Sequential side-chain edits in a nanobody against a bacterial 2Fe-2S ferredoxin-type domain

The surface covered by the binder is largely acidic: one helix and the loops around it present several aspartate and glutamate side chains, interrupted by a few hydrophobic residues and an arginine. It belongs to a bacterial 2Fe-2S ferredoxin-type domain-containing protein, the target of this study. Proteins of this family typically carry electrons by means of an iron-sulfur cluster. The binder was a nanobody, a single antibody domain that makes its contacts mainly through three loops, CDR1 to CDR3. All structures and binding outcomes described here were calculated; none was measured.

Target sequence: MDQAAKIKLHISGKTYEIECDPDETVLEAALRQDIDAPYSCMSGTCNACQAKVVAGKVEMETCEALTPEEVESGECLTCQAHPTTNSIELRYPI

Starting binder sequence: QVQLVESGGGPVEAGGSLRLSCAASGRTRHTLTMAWFRQAPGKEREFLSVLFLLSDSVSIADSVKGRFTMSRDPAKITVYLQMNGLKPEDTAVYYCAAGVTMNVLRARSERMYYDWGQGTQVTVSS

Predicted structure:
């Protein structure tokens, strides 16, 4: 992505609209914009930051904590995920 | 916003030492990473070191490894850059930056930092 992507996040019954710069992950964009998104390892080896992509697409630096089936169903590790479409929508399990 | 204030710069003779400080204040609750960069006249900004606040781990650029060390005040968000064996080529404006990335490789890029200090001049005379 050459431009910032628009992200809609659904967390704990709340919806946030933020921007994600080309070089940052979804989680990093949320944190710098003062959103309390969940995380633990930030390395892709746990699933604390897991969310489902319900619109748009992402690519991940690594997805070790996800099964291939989870990735194909739209699950991503937000600490590793970069948007590949101009907008995306994500839903956290909480 | 995070406010960053550098101090400790100034003139120093070659072979000497300086300790730079950077105090962070404001909305720091998501600040996870603090870094030092420098920019010499006519050159691009250069990564020097980064401290990851959650783990207290430090990564230092190879060009200054063994001469520069980075640390922090455990009681507050203040980081230090200890510079020993200073050389004329270390002359630059030194900047403190704050960000949220915990990725070791991306943390070396100035693009990952959204809050910056005004810089402090270090001038090393021969």
């Amino acid at each position: 992505m050459d431009q910032a992507a628009k992200i809609k996040l659904h967390i704990s019954g709340k919806t946030y609209e933020i921007e994600c710069d080309p070089d940052e992950t979804v989680l990093e964009a949320a944190l710098r914009q003062d959103i309390d998104a969940p995380y633990s390892c930030m390395s892709g080896t746990c699933n604390a930051c897991q969310a489902k992509v319900v619109a748009g697409k992402v690519e991940m630096e690594t997805c070790e904590a996800l099964t291939p089936e989870e990735v194909e169903s739209g699950e991503c590790l937000t600490c590793q995920a970069h948007p590949t479409t101009n907008s995306i929508e994500l839903r956290y399990p909480i | 916003q995070v406010q960053l204030v550098e101090s400790g710069g100034g003139p120093v003779e070659a072979g000497g030492s300086l300790r730079l400080s950077c105090a962070a204040s404001g909305r720091t609750r998501h600040t996870l990473t603090m870094a030092w960069f420098r920019q010499a006249p006519g050159k691009e900004r250069e990564f020097l070191s980064v401290l990851f606040l959650l783990s207290d781990s430090v990564s230092i650029a190879d060009s200054v490894k063994g001469r520069f060390t980075m640390s922090r005040d455990p009681a507050k968000i203040t980081v230090y850059l200890q510079m020993n064996g200073l050389k004329p080529e270390d002359t630059a404006v030194y900047y403190c930056a704050a960000g949220v990335t915990m990725n070791v490789l991306r943390a070396r890029s100035e693009r990952m930092y959204y809050d910056w200090g005004q810089g402090t001049q270090v001038t090393v005379s021969s």

Residues were numbered sequentially along each chain, not by an antibody scheme. In the starting model, binder CDR1 faced the target's acidic loop: Arg27 and Arg29 formed salt bridges with Asp34, Arg29 also with Asp36, and His30 packed there and hydrogen-bonded to Asp36. Binder CDR3 covered the helix and neighboring loops. Val100 packed on Glu28, Leu31 and Arg32, Thr101 hydrogen-bonded to Glu28, Met102 packed on Met42, and Arg106 formed salt bridges with Glu28 and Glu61. Met112 and Tyr114 lay toward Asp21, Asp23 and Glu24. Each mutant below carried one edit to the template, meaning the best design so far; an edit was kept only if the mutant was predicted to surpass it.

The edit p.Tyr114Phe, in CDR3, was predicted to yield a binder equivalent to the template, which was retained. Tyr114 had hydrogen-bonded to target Asp21 and packed on Asp21 and Arg32; Phe114 kept only the packing on Arg32. Elsewhere, binder Leu32 gained packing on Tyr39, while Arg29 lost a hydrogen bond to the backbone of Asp34. The tyrosine hydroxyl therefore appeared to add little at this edge.

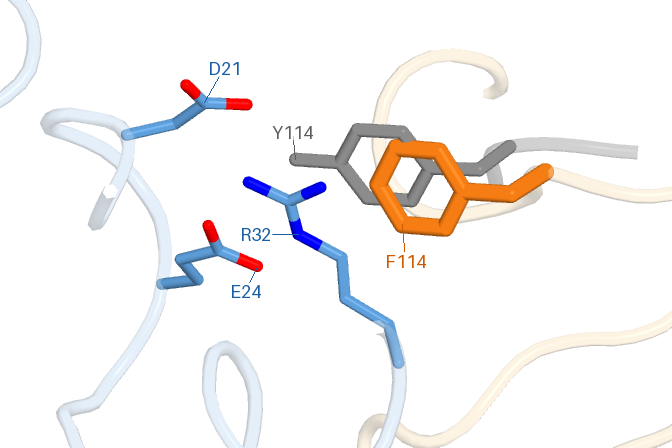
p.Tyr114Phe with target residues Asp21, Glu24 and Arg32; the old side chain is gray, the new one orange and the target blue. Throughout, dashed lines are the polar contacts of just the one model drawn; only those that persist from model to model count as bonds in the text.

The entry for p.Arg106Asn, in CDR3, carried a predicted verdict of impaired binder, and the template stood. Arg106 had bridged target Glu28 and Glu61. The modelled complex with Asn106 was too uncertain for its contacts to be read. Asparagine is polar but uncharged, so the loss of a positive charge between two acids was a plausible cause.

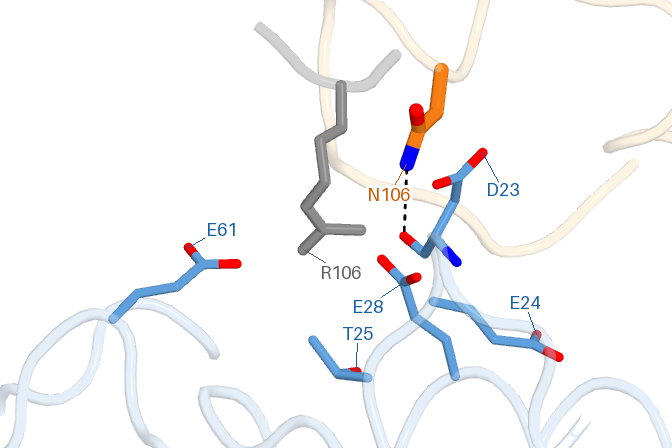
p.Arg106Asn with target residues Asp23, Glu24, Thr25, Glu28 and Glu61.

Following p.Thr101Glu, in CDR3, the target was predicted to be bound worse than by the template, which was not changed. Thr101 had hydrogen-bonded to target Glu28. No reliable placement was obtained with Glu101. The edit put a larger, negatively charged side chain where a small one had met an acid, and repulsion probably contributed.

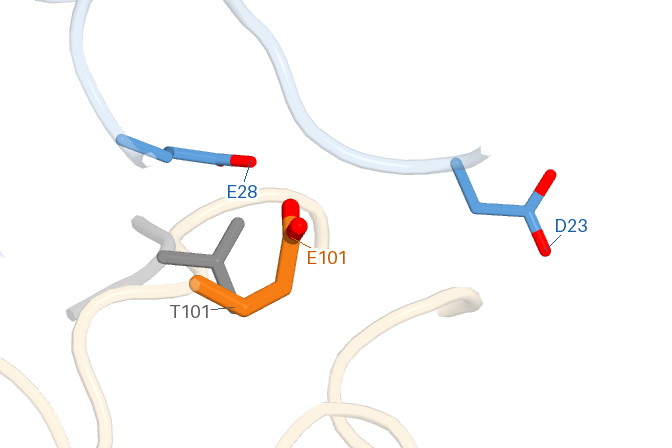
p.Thr101Glu with target residues Asp23 and Glu28.

The predicted affinity class for p.Met112Gly, in CDR3, was unaltered, and the template was kept. Met112 had packed on target Asp23 and Glu24, whereas Gly112 made no lasting contact. The hydrogen bond from binder Arg29 to the backbone of Asp34 was also lost. Packing a hydrophobic methionine against two acids was perhaps worth little to begin with.

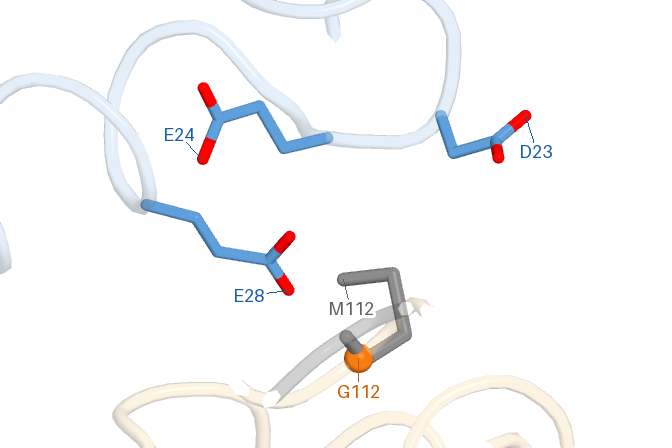
p.Met112Gly with target residues Asp23, Glu24 and Glu28.

The edit p.Val100Ile, in CDR3, was predicted to yield a looser binder, and the template remained in place. Val100 had packed on target Glu28, Leu31 and Arg32. With Ile100 the model no longer gave a dependable view of the interface. Isoleucine is only slightly larger and equally hydrophobic, so limited space against the helix was a possible, unproven explanation.

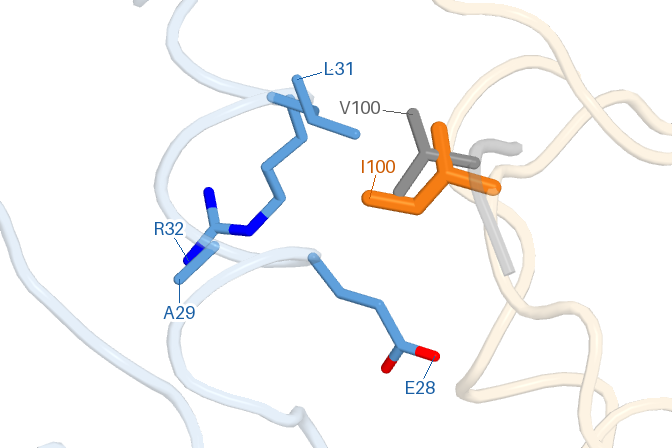
p.Val100Ile with target residues Glu28, Ala29, Leu31 and Arg32.

The entry for p.Arg29His, in CDR1, carried a predicted verdict of equivalent binder, and the template was unchanged. Arg29 had formed salt bridges with target Asp34 and Asp36 and a hydrogen bond to the backbone of Asp34. His29 kept no more than a marginal contact with Asp36. The contacts alone would have suggested a loss; binder Arg27 and His30, which also faced this acidic loop, may have been sufficient.

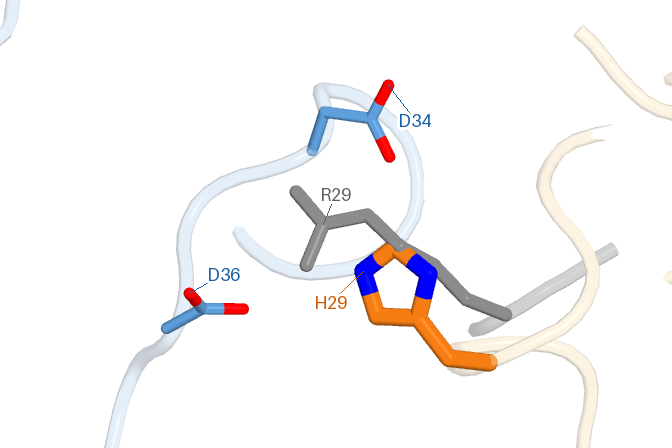
p.Arg29His with target residues Asp34 and Asp36.

Following p.Arg111Ser, in CDR3, the target was predicted to be bound as well as by the template, which was carried on unedited. Arg111 had only grazed target Asp23, and Ser111 made no steady contact. Binder Leu32 gained packing on Tyr39. With so little contact at the outset, there was little to lose.

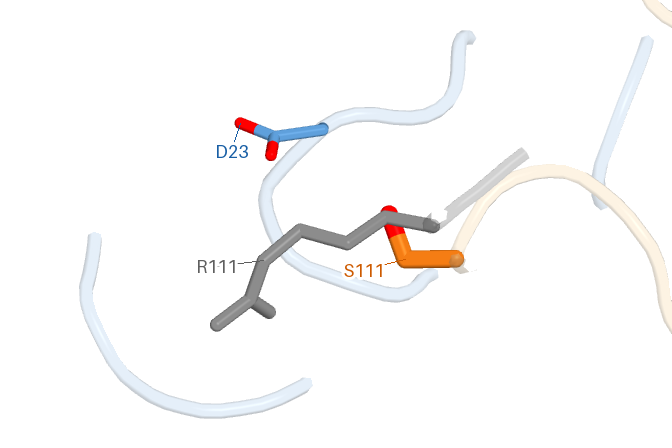
p.Arg111Ser with target residue Asp23.

The predicted affinity class for p.Arg106Val, in CDR3, was compromised, and the template was retained. This edit replaced the same bridge to target Glu28 and Glu61 with a hydrophobic side chain, and again the binding pose could not be trusted. Like asparagine, valine offers the two acids no positive charge.

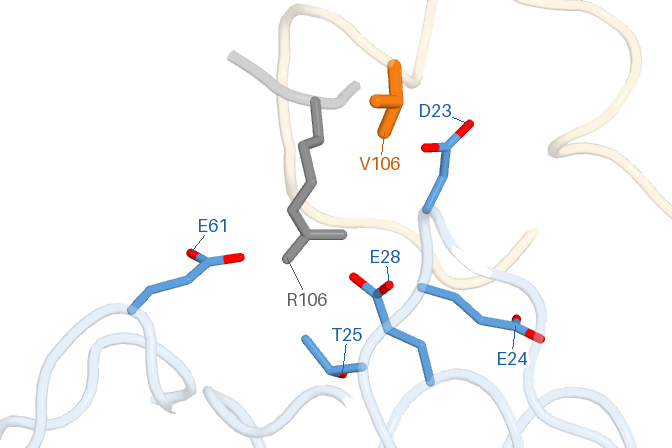
p.Arg106Val with target residues Asp23, Glu24, Thr25, Glu28 and Glu61.

The edit p.Thr101Tyr, in CDR3, was predicted to yield a looser binder, so the template did not change. The hydrogen bond from Thr101 to target Glu28 was the contact at stake, and the model for Tyr101 was not firm enough to show what replaced it. Tyrosine is uncharged, so repulsion could not account for this result; the greater bulk it shares with glutamate might account for both.

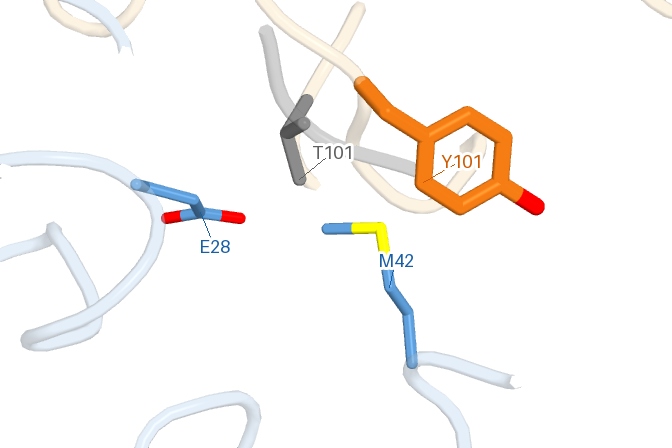
p.Thr101Tyr with target residues Glu28 and Met42.

The entry for p.Arg106Glu, in CDR3, carried a predicted verdict of impaired binder, and the template stood. Here the arginine that had bridged target Glu28 and Glu61 was replaced by a side chain of opposite charge, and the complex was not placed with confidence. Glutamate would be expected to repel both acids. Asparagine, valine and glutamate thus all ranked below arginine.

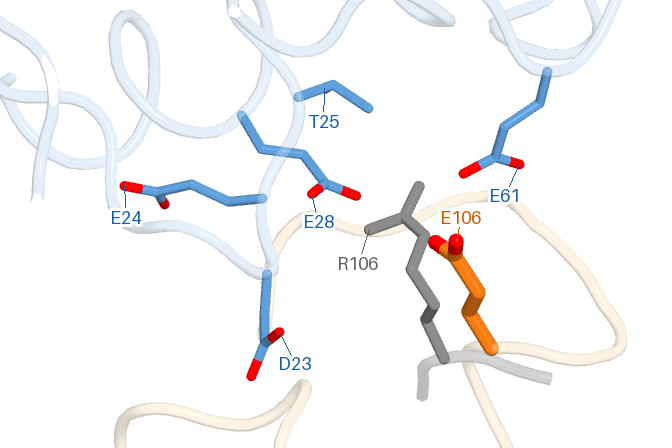
p.Arg106Glu with target residues Asp23, Glu24, Thr25, Glu28 and Glu61.

Following p.Arg29Glu, in CDR1, the target was predicted to be bound as well as by the template, which was kept. The salt bridges to target Asp34 and Asp36 disappeared, and Glu29 made no stable contact. Reversing the charge beside two aspartates would ordinarily be expected to hurt, and the contacts do not explain why it did not. Together with p.Arg29His, the result suggested that this position tolerated change.

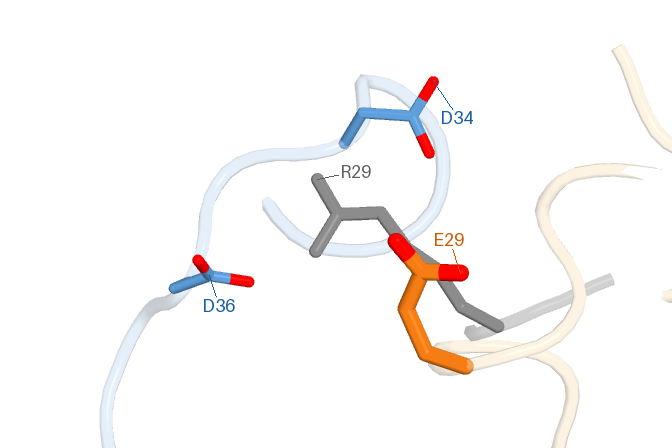
p.Arg29Glu with target residues Asp34 and Asp36.

The predicted affinity class for p.Met102Tyr, in CDR3, was improved by a wide margin, and this mutant became the template. Met102 had packed only on target Met42. Tyr102 kept that packing and added Leu27, Glu28 and Cys79; it also hydrogen-bonded to Thr25 and to the backbone of Cys79. Binder Met112 lost its packing on Asp23. An aromatic ring with a polar hydroxyl probably suited this mixed hydrophobic and polar site better than methionine did.

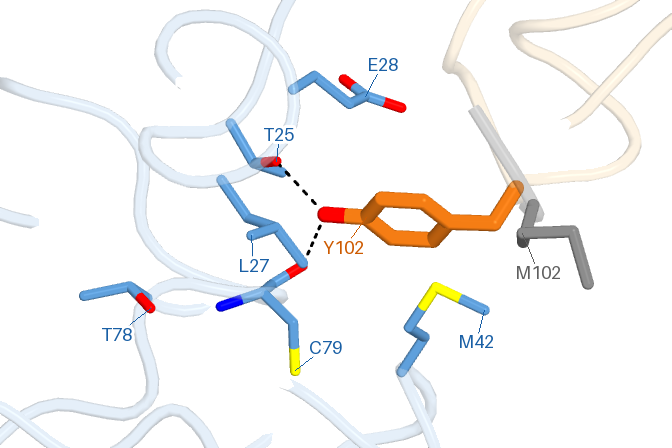
p.Met102Tyr with target residues Thr25, Leu27, Glu28, Met42, Thr78 and Cys79.

The edit p.Leu53Trp, in CDR2, was predicted to yield a far looser binder, and the template, now bearing Tyr102, was retained. Leu53 had made no steady contact with the target, and the pose with Trp53 was unreliable. The contacts do not explain so large a loss, although the bulk of tryptophan may have disturbed the loop.

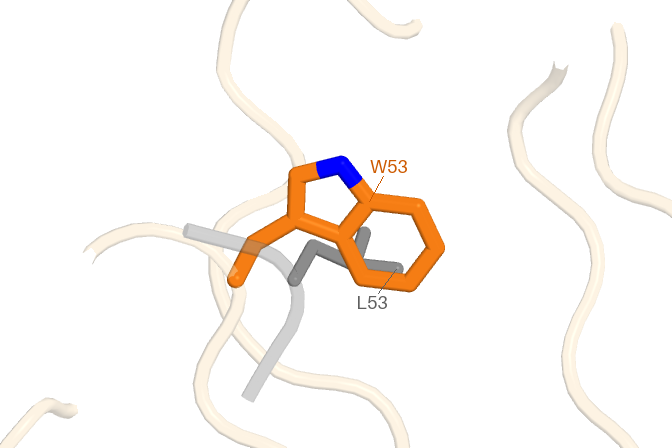
p.Leu53Trp, with no target residue close enough to be drawn.

The entry for p.Leu54Phe, in CDR2, carried a predicted verdict of improved binder, and the edit was added to the template. Leu54 had made only slight contact with target Tyr39 and Met42, whereas Phe54 packed firmly on Met42. Binder Tyr114 also gained a hydrogen bond to Glu24. The larger aromatic surface against methionine was the likeliest reason.

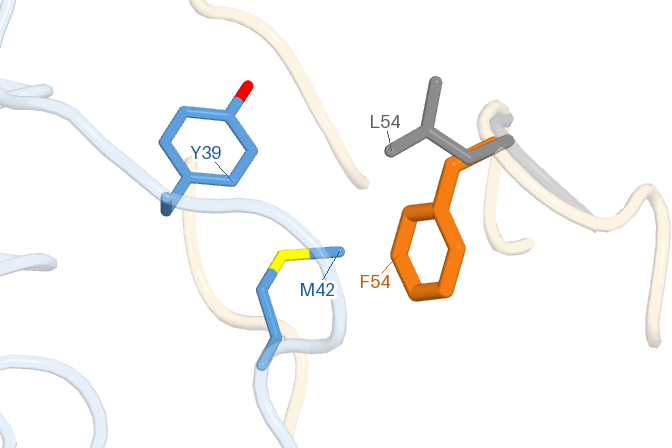
p.Leu54Phe with target residues Tyr39 and Met42.

Following p.Val100Thr, in CDR3, the target was predicted to be bound better than by the template, and the edit was carried forward with Tyr102 and Phe54. Val100 had packed on target Glu28, Leu31 and Arg32. Thr100 still packed on Leu31 and Arg32, and its side chain hydrogen-bonded to the backbone of Glu28. Nearby, binder Thr101 gained packing on Glu28, Met112 on Asp23 and Tyr114 on Glu24, while Tyr114 lost its hydrogen bond to Glu24. Threonine is close to valine in size but brings a hydroxyl, which probably supplied the benefit without needing more room.

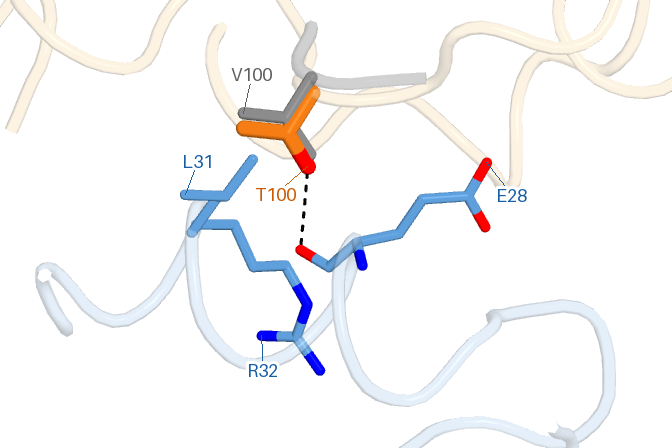
p.Val100Thr with target residues Glu28, Leu31 and Arg32.

The predicted affinity class for p.Phe54Tyr, in CDR2, was unaltered, and the template kept Phe54. Both side chains packed on target Met42, and the added hydroxyl found no listed partner. The shared aromatic ring seemed to be what mattered.

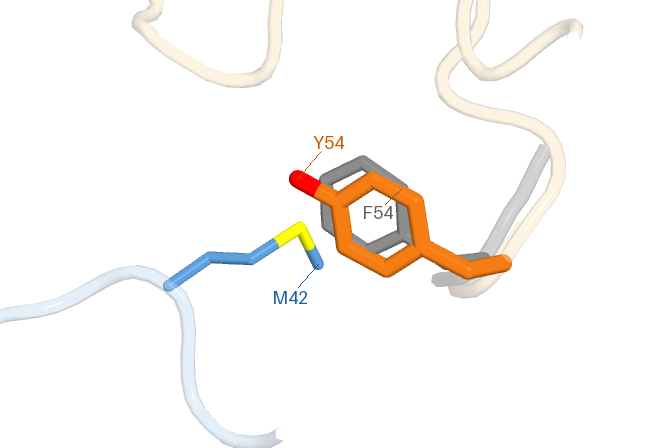
p.Phe54Tyr with target residue Met42.

The edit p.His30Tyr, in CDR1, was predicted to yield a looser binder, and the template was left as it was. His30 had packed on target Leu31, Asp34 and Asp36 and hydrogen-bonded to Asp36. Tyr30 preserved all of the packing but not the hydrogen bond, whose loss was the most likely cause.

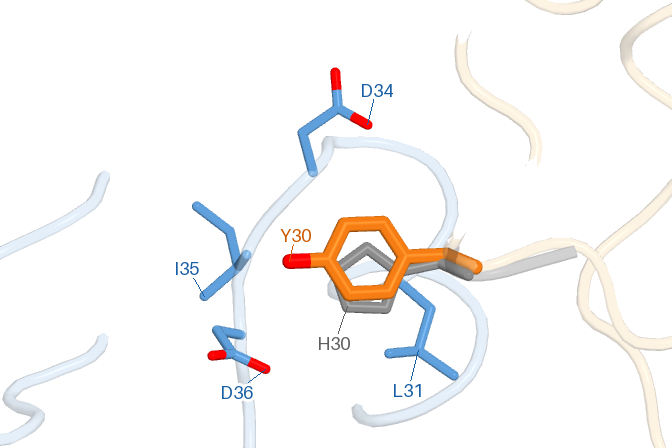
p.His30Tyr with target residues Leu31, Asp34, Ile35 and Asp36.

The series closed there. The best design carried p.Met102Tyr, p.Leu54Phe and p.Val100Thr, and was predicted to bind far better than the starting binder.

Final binder sequence: QVQLVESGGGPVEAGGSLRLSCAASGRTRHTLTMAWFRQAPGKEREFLSVLFLFSDSVSIADSVKGRFTMSRDPAKITVYLQMNGLKPEDTAVYYCAAGTTYNVLRARSERMYYDWGQGTQVTVSS

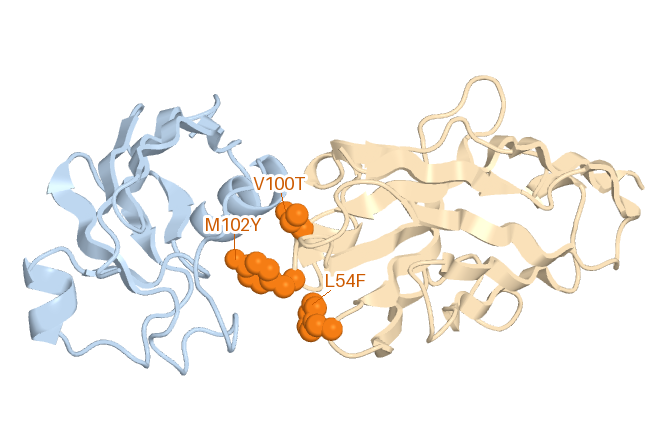
The whole final complex, with the target in pale blue, the binder in pale orange and the side chains that differ from the start as orange spheres.

For this target, the predictions favored a binder whose CDR3 lies along the helix and whose CDR1 meets the acidic loop. At position 102, tyrosine was strongly preferred to methionine, combining packing around target Met42 and Cys79 with hydrogen bonds. Position 106 favored arginine between Glu28 and Glu61; neutral and acidic replacements all ranked worse. Position 100 favored a compact side chain with a hydroxyl, threonine over valine, while isoleucine fell below valine in the starting background. Position 101 favored the small threonine over glutamate or tyrosine.

At position 54, an aromatic side chain against Met42 was favored, with phenylalanine and tyrosine equivalent. At position 30, histidine was preferred to tyrosine, apparently for its hydrogen bond to Asp36. Positions 29, 111, 112 and 114 tolerated the edits tried, but only in the starting background; Arg111, for example, formed a salt bridge with Asp23 in the final model, so its tolerance there remains untested. Arg27, which bridged Asp34 throughout, was never edited.

The predictions advised against removing the positive charge at position 106, adding bulk at positions 100 and 101, and placing tryptophan at position 53, though the reason for that last loss is unclear.